# Side-chain changes in a minibinder against endonuclease III

The target is endonuclease III from Bacillota.

Target sequence: MSLRKRIKQILDLLCQEYPEAGTMLEFNSIFELLVAVILSAQTTDTQVNRVTAHLFSRYNTARDIADLDLAELEELIKAVGLYKNKAKNIQAMSKKLIEEYGGEVPAELDELIKLPGVGRKTANVVLAVGFGLPGLGVDTHVKRVANRLGLVHTQNADKVEKELKALIPQEMWSKSHHLLIWHGRRVCKARTPQCGQCVLDPLCPKIEYESARA

Starting minibinder: QKLTFEEIKRAGELNAYQFAKNKETAVGFAKQLKKWGLTKEQILEIIREMPNYEKYKEAFEKVLQ

Modelled complex:
């Protein structure tokens, strides 16, 4: 069976398993989404949503965040991991949006990655979830599941992104990103993959994968 | 990277739950479809099947004027 045929079967099965797969982050604007995705690094979606529910009730625009005292912003988000660096980054990002993009989040990958705190994963997620453009972000779940399924053979997130994008039709990039994440969280877990309950078991070569230390 | 209408329609169907979660993403998606040059009828074909379409209908109408 060709790799492209196997990927199609894998994605069809995952779509059946997780028909509602999508971001768990809560937001009411593309700017809020961008902030939430930055905050989500090494932090659960549940914890991010709790923090952003409070934050966005008072400060939900680039101007609002840019004008905050940094120590106050740190206090507002201190329940997320790496909160001091994230506060610095989202404030600097907000100022750059005002100064260089008219206060609006740009709809281009190359412009998004110029923003403080915004890497390729964040940029891809914002393009896909916020703008409805093709995007496939690579986090630890995507990387692990794609390697175990034999879809890629690299630990480098940028190479995983490139290889998956070459194999998956563009209209499926955003959904595939979420399907791989949901599967990695629920079944294809880092320490104890639940292969006995995995719908993909007949298609999976179970390539050994060693998670990087946090 | 230019998608065909059928590819855009499939992407909308696959991500319908995500776009329907809030008004801003639903409206933003409709604005992007208009920017891609889709006609009002083509955009309506895609968005009227989304969850919560009726909830956002007035906002969609403003975008599609």
């Amino acid at each position: 069976m060709s790799l492209r045929k196997r990927i199609k079967q894998i994605l069809d099965l995952l779509c059946q398993e997780y028909p509602e797969a999508g971001t768990m982050l809560e937001f009411n604007s593309i700017f809020e989404l961008l902030v939430a995705v930055i905050l989500s690094a090494q932090t659960t979606d549940t914890q991010v949503n709790r923090v952003t529910a409070h934050l966005f009730s008072r400060y939900n625009t680039a101007r609002d965040i840019a004008d905050l005292d940094l120590a106050e912003l740190e206090e507002l988000i201190k329940a997320v991991g790496l909160y001091k660096n994230k506060a610095k980054n989202i404030q600097a990002m907000s100022k750059k949006l005002i100064e260089e993009y008219g206060g609006e989040v740009p709809a281009e990958l190359d412009e998004l990655i110029k923003l403080p705190g915004v890497g390729r994963k964040t940029a891809n997620v914002v393009l896909a979830v916020g703008f409805g453009l093709p995007g496939l972000g690579v986090d630890t779940h995507v990387k692990r599941v794609a390697n175990r399924l034999g879809l890629v053979h690299t630990q480098n997130a940028d190479k995983v992104e490139k290889e998956l994008k070459a194999l998956i039709p563009q209209e499926m990039w955003s959904k595939s990103h979420h399907l791989l994440i949901w599967h990695g969280r629920r079944v294809c877990k880092a320490r104890t993959p639940q292969c006995g309950q995995c719908v993909l078991d007949p298609l999976c070569p179970k390539i050994e994968y060693e998670s990087a230390r946090a | 990277q230019k998608l065909t209408f059928e590819e855009i329609k499939r992407a909308g169907e696959l991500n319908a739950y995500q776009f329907a979660k809030n008004k801003e993403t639903a409206v933003g998606f409709a604005k992007q479809l208009k920017k891609w040059g889709l006609t009002k009828e083509q955009i309506l074909e895609i968005i009227r099947e989304m969850p919560n379409y009726e909830k956002y209908k007035e906002a969609f109408e403003k975008v599609l004027q």

All structures and effects described here come from computational prediction, and none has been confirmed by experiment.

## 1. Position 22

The first candidate changes the binder's asparagine 22 to glutamate. This loop residue hydrogen-bonds to the backbone of target Phe27.

The predicted effect is negative, so the starting design remains the running best. The model cannot place the candidate reliably. Glutamate is longer, charged and unable to donate a hydrogen bond, any of which might spoil a close fit against the target backbone.

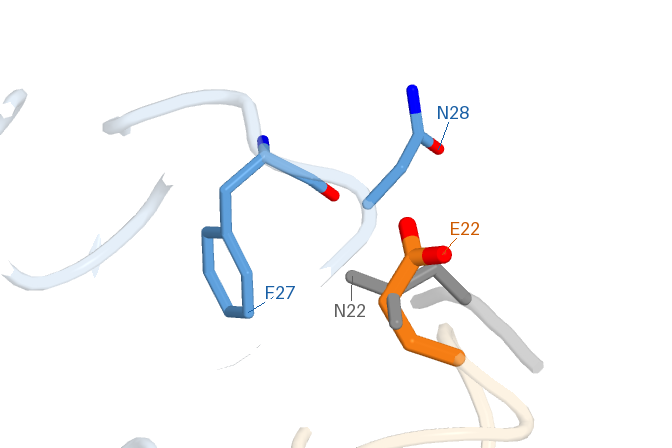
Asparagine 22 to glutamate beside target Phe27 and Asn28, with the old side chain gray, the new one orange and the target's residues blue. Only one of the repeated predictions is pictured each time, with dashes for its possible hydrogen bonds; the description keeps to bonds found in a majority of the models.

## 2. Position 10

In the binder's first helix, arginine 10 lies against target Glu171. This candidate changes arginine 10 to aspartate.

It is expected to be a weaker binder and is dropped. Its position on the target is uncertain, but replacing a positive charge with a negative one next to a glutamate probably introduces repulsion.

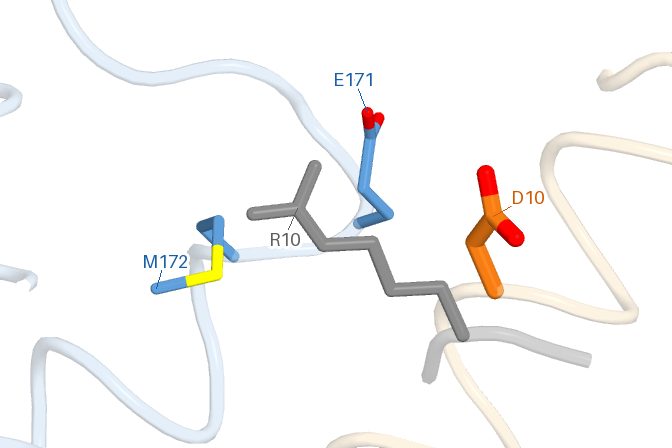
Arginine 10 to aspartate, with target Glu171 and Met172.

## 3. Positions 8 and 25

Two binder changes come together: isoleucine 8 to phenylalanine and threonine 25 to serine. Ile8, in the first helix, has no consistent partner, while Thr25, in the second, rests on target Phe27.

By the model, this candidate is more likely to bind, and it becomes the running best. Phe8 also lacks a consistent partner, but Ser25 hydrogen-bonds to the backbone of target Val129 and Gly130. Binder Phe29 and Gln32 gain contact with target Phe131 and Ala107, respectively, while binder Gln1 and Gln18 lose some packing. Shedding a methyl group may let the hydroxyl approach the backbone, though neither change can be credited separately.

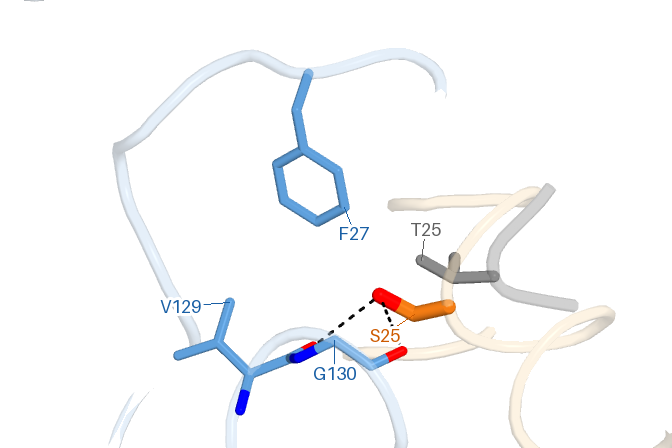
Threonine 25 to serine, with target Phe27, Val129 and Gly130.

## 4. Positions 3 and 18

Next, the binder's leucine 3 is changed to phenylalanine and glutamine 18 to methionine. Leu3, in the opening loop, touches target Pro134 and Gln170. Gln18, in the first helix, hydrogen-bonds to the backbone of target Thr23.

The predicted effect is strongly negative, and both changes are discarded. No dependable arrangement of the complex emerges. Methionine cannot reproduce the amide's hydrogen bonding, and the rigid ring may fit poorly at position 3; either could be responsible.

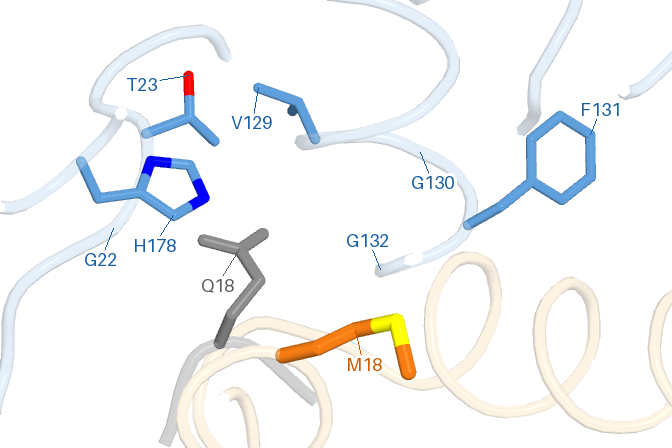
Glutamine 18 to methionine, overlaid on the earlier design's pose near target Thr23, Val129 and His178.

## 5. Position 22

This candidate changes the binder's asparagine 22 to aspartate. In the running best, Asn22 both leans on target Phe27 and hydrogen-bonds to its backbone.

A much weaker binder is expected, so Asn22 stays. The model is again unsure where the binder sits. Because aspartate nearly matches asparagine in shape, length cannot be the whole problem here. Both acidic replacements point to a need for a neutral amide that can donate a hydrogen bond.

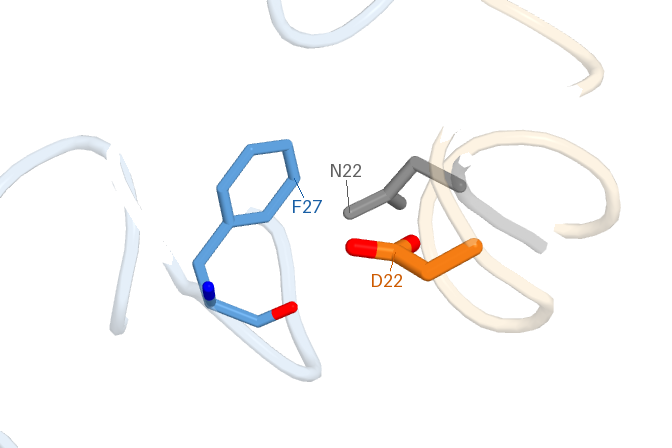
Asparagine 22 to aspartate, overlaid on the earlier design's pose beside target Phe27.

## 6. Position 28

Glycine 28, in the binder's second helix, only grazes target Phe131. The change is glycine 28 to alanine.

The predicted effect is positive, making this the running best. The new methyl group meets target Ile30 and Phe131, although binder Phe29 loses its contact with Phe131. Alanine probably fills a small hydrophobic gap, and it also favors a helix more than glycine does.

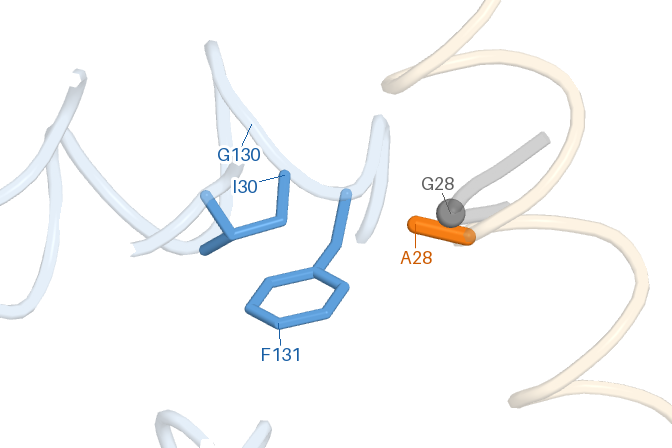
Glycine 28 to alanine, with target Ile30, Gly130 and Phe131.

## 7. Positions 15 and 18

In the binder's first helix, asparagine 15 is changed to glutamine and glutamine 18 to tyrosine. Asn15 hydrogen-bonds to target Ser174. Gln18 now lies against target Val129 and hydrogen-bonds to His178 and the backbone of Ala128 and Val129.

The candidate is far less likely to bind, by the model, and is set aside. It has no reliable placement. Lengthening one amide and replacing the other with a ring plausibly disrupts closely spaced hydrogen bonds, but the two effects cannot be separated.

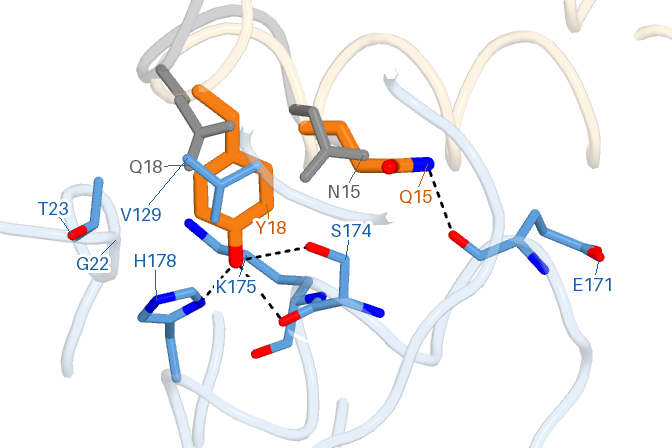
Glutamine 18 to tyrosine and asparagine 15 to glutamine, with target Val129, Ser174 and His178.

## 8. Position 24

Early in the binder's second helix, glutamate 24 contacts target Asn28 and Ser29. Here the change is glutamate 24 to leucine.

This candidate is expected to be a weaker binder, and the running best stands. Leu24 keeps those neighbors and also reaches target Phe27, so lost contact does not explain the result. A hydrophobic side chain may simply suit the polar asparagine and serine less well.

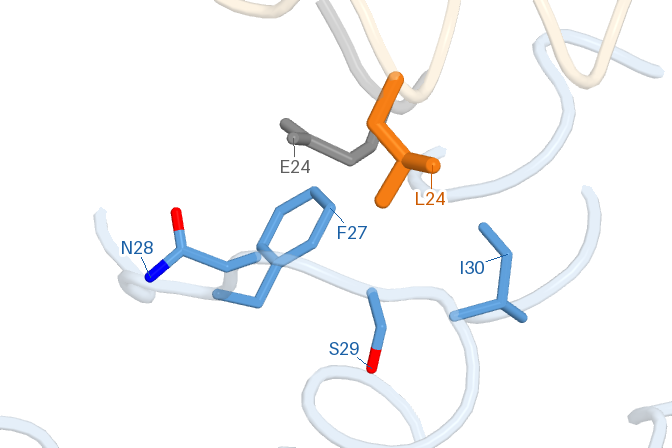
Glutamate 24 to leucine, with target Phe27, Asn28 and Ser29.

## 9. Position 17

Changing tyrosine 17 to phenylalanine removes a hydroxyl from the binder's first helix, where the side chain rests against target Glu20.

The predicted effect is about neutral, and the change is not carried forward. Phe17 stays against target Glu20 and also touches Pro19. The hydroxyl appears to contribute little.

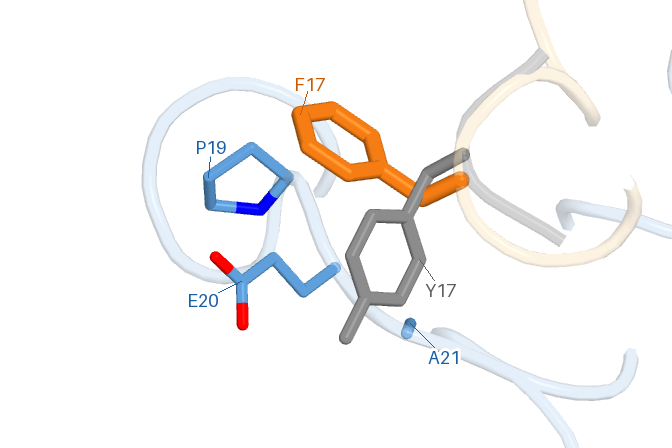
Tyrosine 17 to phenylalanine, with target Pro19 and Glu20.

## 10. Position 17

The same binder residue, still lying against target Glu20, is now changed from tyrosine 17 to proline.

By the model, binding is less likely, so Tyr17 remains. Pro17 makes no lasting contact. Binder Gln18 gains contact with target Thr23, but binder Glu24 leaves target Asn28, and binder Ser25 loses its hydrogen bond to target Val129. Proline removes the ring that tyrosine and phenylalanine share, and probably distorts the helix too.

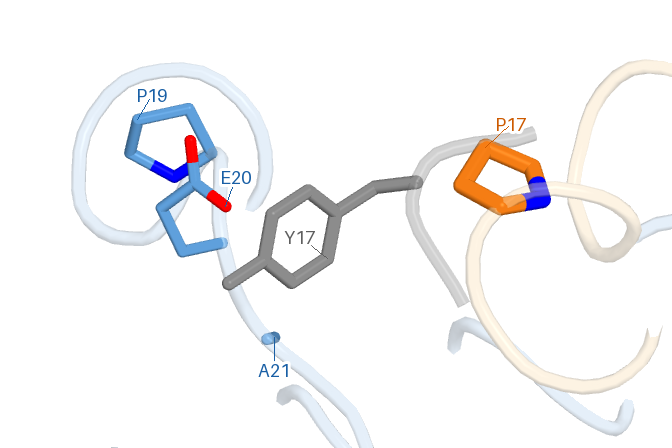
Tyrosine 17 to proline, with target Pro19, Glu20 and Ala21.

## 11. Position 11

Alanine 11, in the binder's first helix, touches target Glu171. This candidate changes alanine 11 to isoleucine.

It is expected to be a much stronger binder and takes over as the running best. Ile11 retains the contact with target Glu171 and extends to Pro134. Binder Gln32 gains contact with target Phe131, while binder Ser25 gives up its hydrogen bond to target Gly130. The larger side chain likely fills space that alanine left open, burying nonpolar surface against the proline ring.

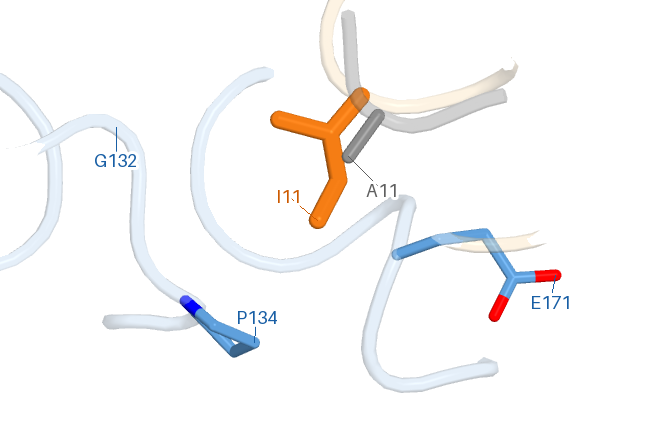
Alanine 11 to isoleucine, with target Gly132, Pro134 and Glu171.

## 12. Positions 15 and 22

The binder's asparagine 15 is changed to leucine and asparagine 22 to phenylalanine. Asn15 hydrogen-bonds to target Ser174, and Asn22 sits against target Phe27, bonded to its backbone.

The predicted effect is sharply negative, and neither change is kept. The model finds no convincing position for the binder. Neither new side chain can stand in for an amide's hydrogen bonds, a likely cause, though each one's share is unknown.

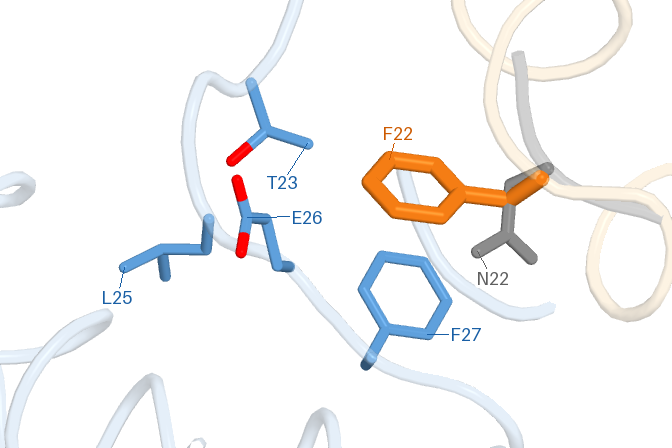
Asparagine 22 to phenylalanine, overlaid on the earlier design's pose near target Leu25, Glu26 and Phe27.

## 13. Positions 15 and 28

This candidate changes the binder's asparagine 15 to serine and alanine 28 to tyrosine. Asn15 is bonded to target Ser174, and Ala28 touches target Phe131.

It is much less likely to bind, by the model, leaving the running best unchanged. Ser15 has no stable partner, whereas Tyr28 contacts target Ile30 and Phe131. Serine may be too short to make the hydrogen bond, tyrosine may crowd a spot that suits a methyl group, or both.

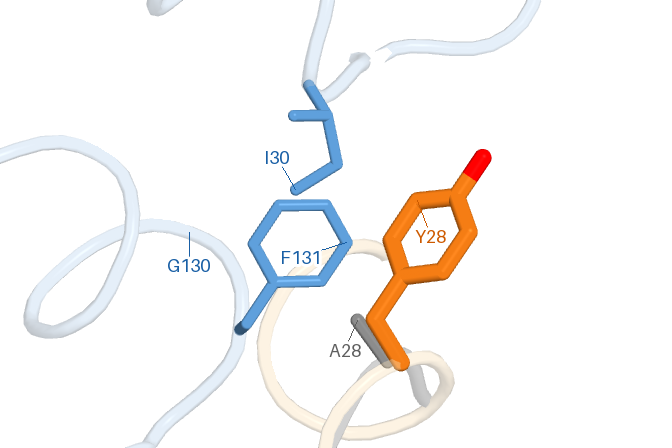
Alanine 28 to tyrosine, with target Ile30, Gly130 and Phe131.

## 14. Position 19

In the binder's first helix, phenylalanine 19 covers target Gly132. The change is phenylalanine 19 to serine.

A far weaker binder is expected, and the candidate is dropped. Ser19 hardly reaches target Gly132. Binder Gln18, Asn22 and Ser25 gain contacts, but binder Leu14 loses its backbone hydrogen bond to target Lys175, and binder Glu24 and Gln32 lose packing. Glycine has no side chain, so the binder probably must supply the nonpolar bulk here.

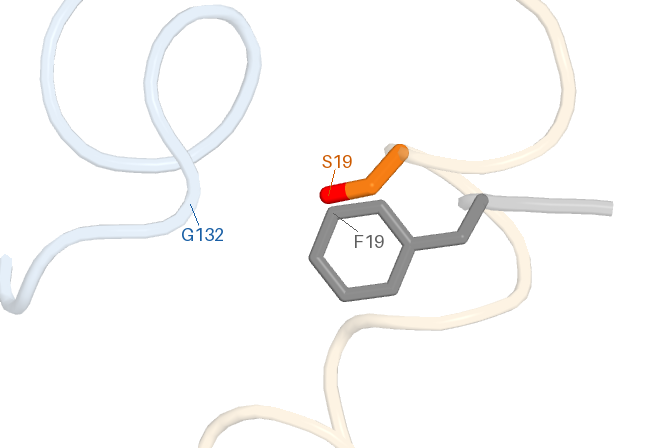
Phenylalanine 19 to serine, with target Gly132.

## 15. Positions 24 and 25

In the binder's second helix, glutamate 24 is changed to lysine and serine 25 to leucine. Glu24 contacts target Asn28 and Ser29, while Ser25 hydrogen-bonds to the backbone of target Val129.

The predicted effect is strongly negative, so both changes are abandoned. Lys24 lies against target Asn28 and bonds to its backbone, but leaves Ser29. Leu25 trades the hydrogen bond for contact with target Phe27 and Gly130, and binder Asn22 loses its packing against Phe27. Leucine may be crowding the site, although the charge reversal could also be responsible.

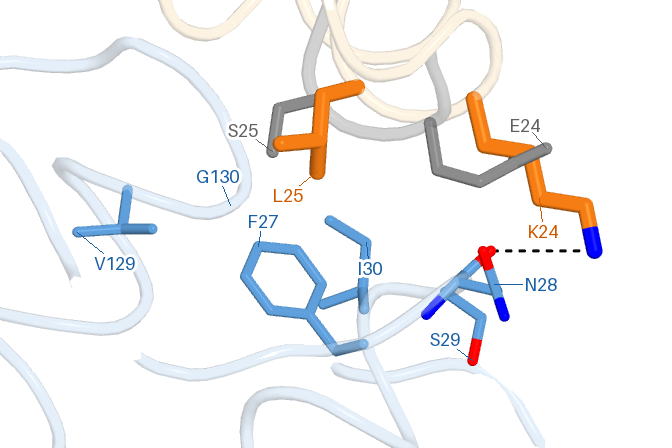
Serine 25 to leucine and glutamate 24 to lysine, with target Phe27, Asn28, Ser29 and Gly130.

## 16. Position 19

Here the binder side chain over target Gly132 is changed from phenylalanine 19 to isoleucine.

The model rates this candidate more likely to bind, and it becomes the running best. Ile19 keeps the contact with target Gly132, and binder Lys21 gains a hydrogen bond to the backbone of target Leu25. Binder Glu24 leaves target Asn28, and binder Ser25 loses its bond to target Val129. Unlike serine, isoleucine preserves nonpolar bulk, and its more compact shape may seat the helix better than the ring does.

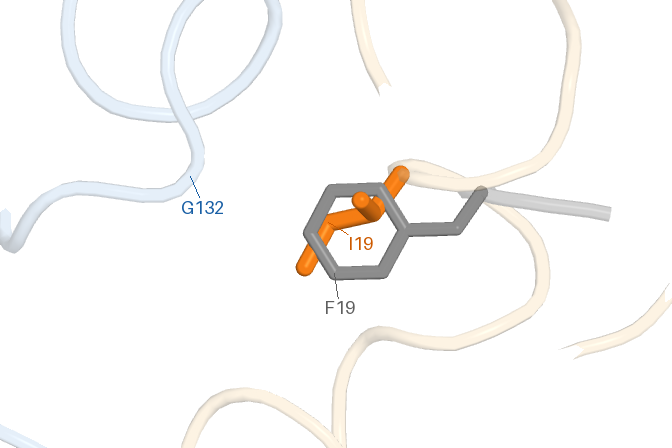
Phenylalanine 19 to isoleucine, with target Gly132.

## 17. Positions 3 and 36

The binder's leucine 3 is changed to methionine and tryptophan 36 to tyrosine. Leu3 touches target Pro134 and Gln170, while Trp36, in the second helix, only brushes target Leu133.

The predicted effect is positive, and both changes join the running best. Met3 keeps leucine's partners, Tyr36 settles against target Leu133, and binder Glu7 gains a hydrogen bond to target Gln170. A flexible chain and a smaller ring may each fit more closely, but their contributions are not isolated.

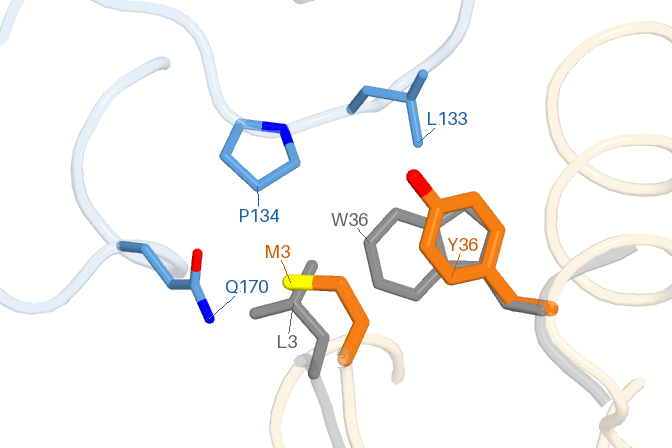
Leucine 3 to methionine and tryptophan 36 to tyrosine, with target Leu133, Pro134 and Gln170.

## The final design

Candidate 17 is the best design overall and is expected to be a much stronger binder than the start. It carries Met3, Phe8, Ile11, Ile19, Ser25, Ala28 and Tyr36, and the model is confident of its interface.

Final sequence: QKMTFEEFKRIGELNAYQIAKNKESAVAFAKQLKKYGLTKEQILEIIREMPNYEKYKEAFEKVLQ

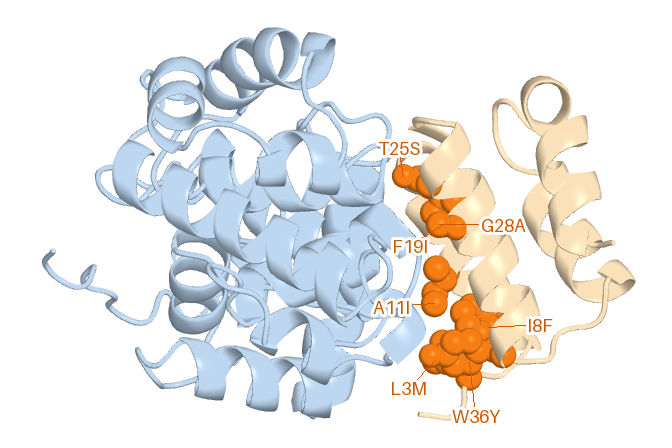
The whole final complex, with the target pale blue, the binder pale orange and side chains that differ from the start as orange spheres.

## What the target wants from a binder

The predictions favor well-sized hydrophobic side chains along the target's stretch from Phe131 to Pro134. The clearest cases are binder Ile11 against target Pro134, Ile19 over target Gly132, and the small Ala28 beside target Phe131. Binder Met3, Phe8 and Tyr36 also line this stretch in the final design, although each arrives with a second change.

Around that patch, the predictions favor neutral amides: binder Asn22 at the backbone of target Phe27, Asn15 at target Ser174, and Gln18 at target His178, Ser174 and the Ala128 backbone. The evidence is firmest for Asn22, since the other two are changed only in pairs. Binder Arg10 beside target Glu171, Glu24 beside target Ser29, and either Tyr17 or Phe17 against target Glu20 are also preferred. Serine is retained at binder position 25, but its hydrogen bonds disappear as the design improves and seem dispensable.

The predictions disfavor acidic residues at binder positions 10 and 22, proline at 17, serine at 19 and leucine at 24. Paired changes also suggest caution with bulky side chains at 25 and 28, even when they reach additional target residues.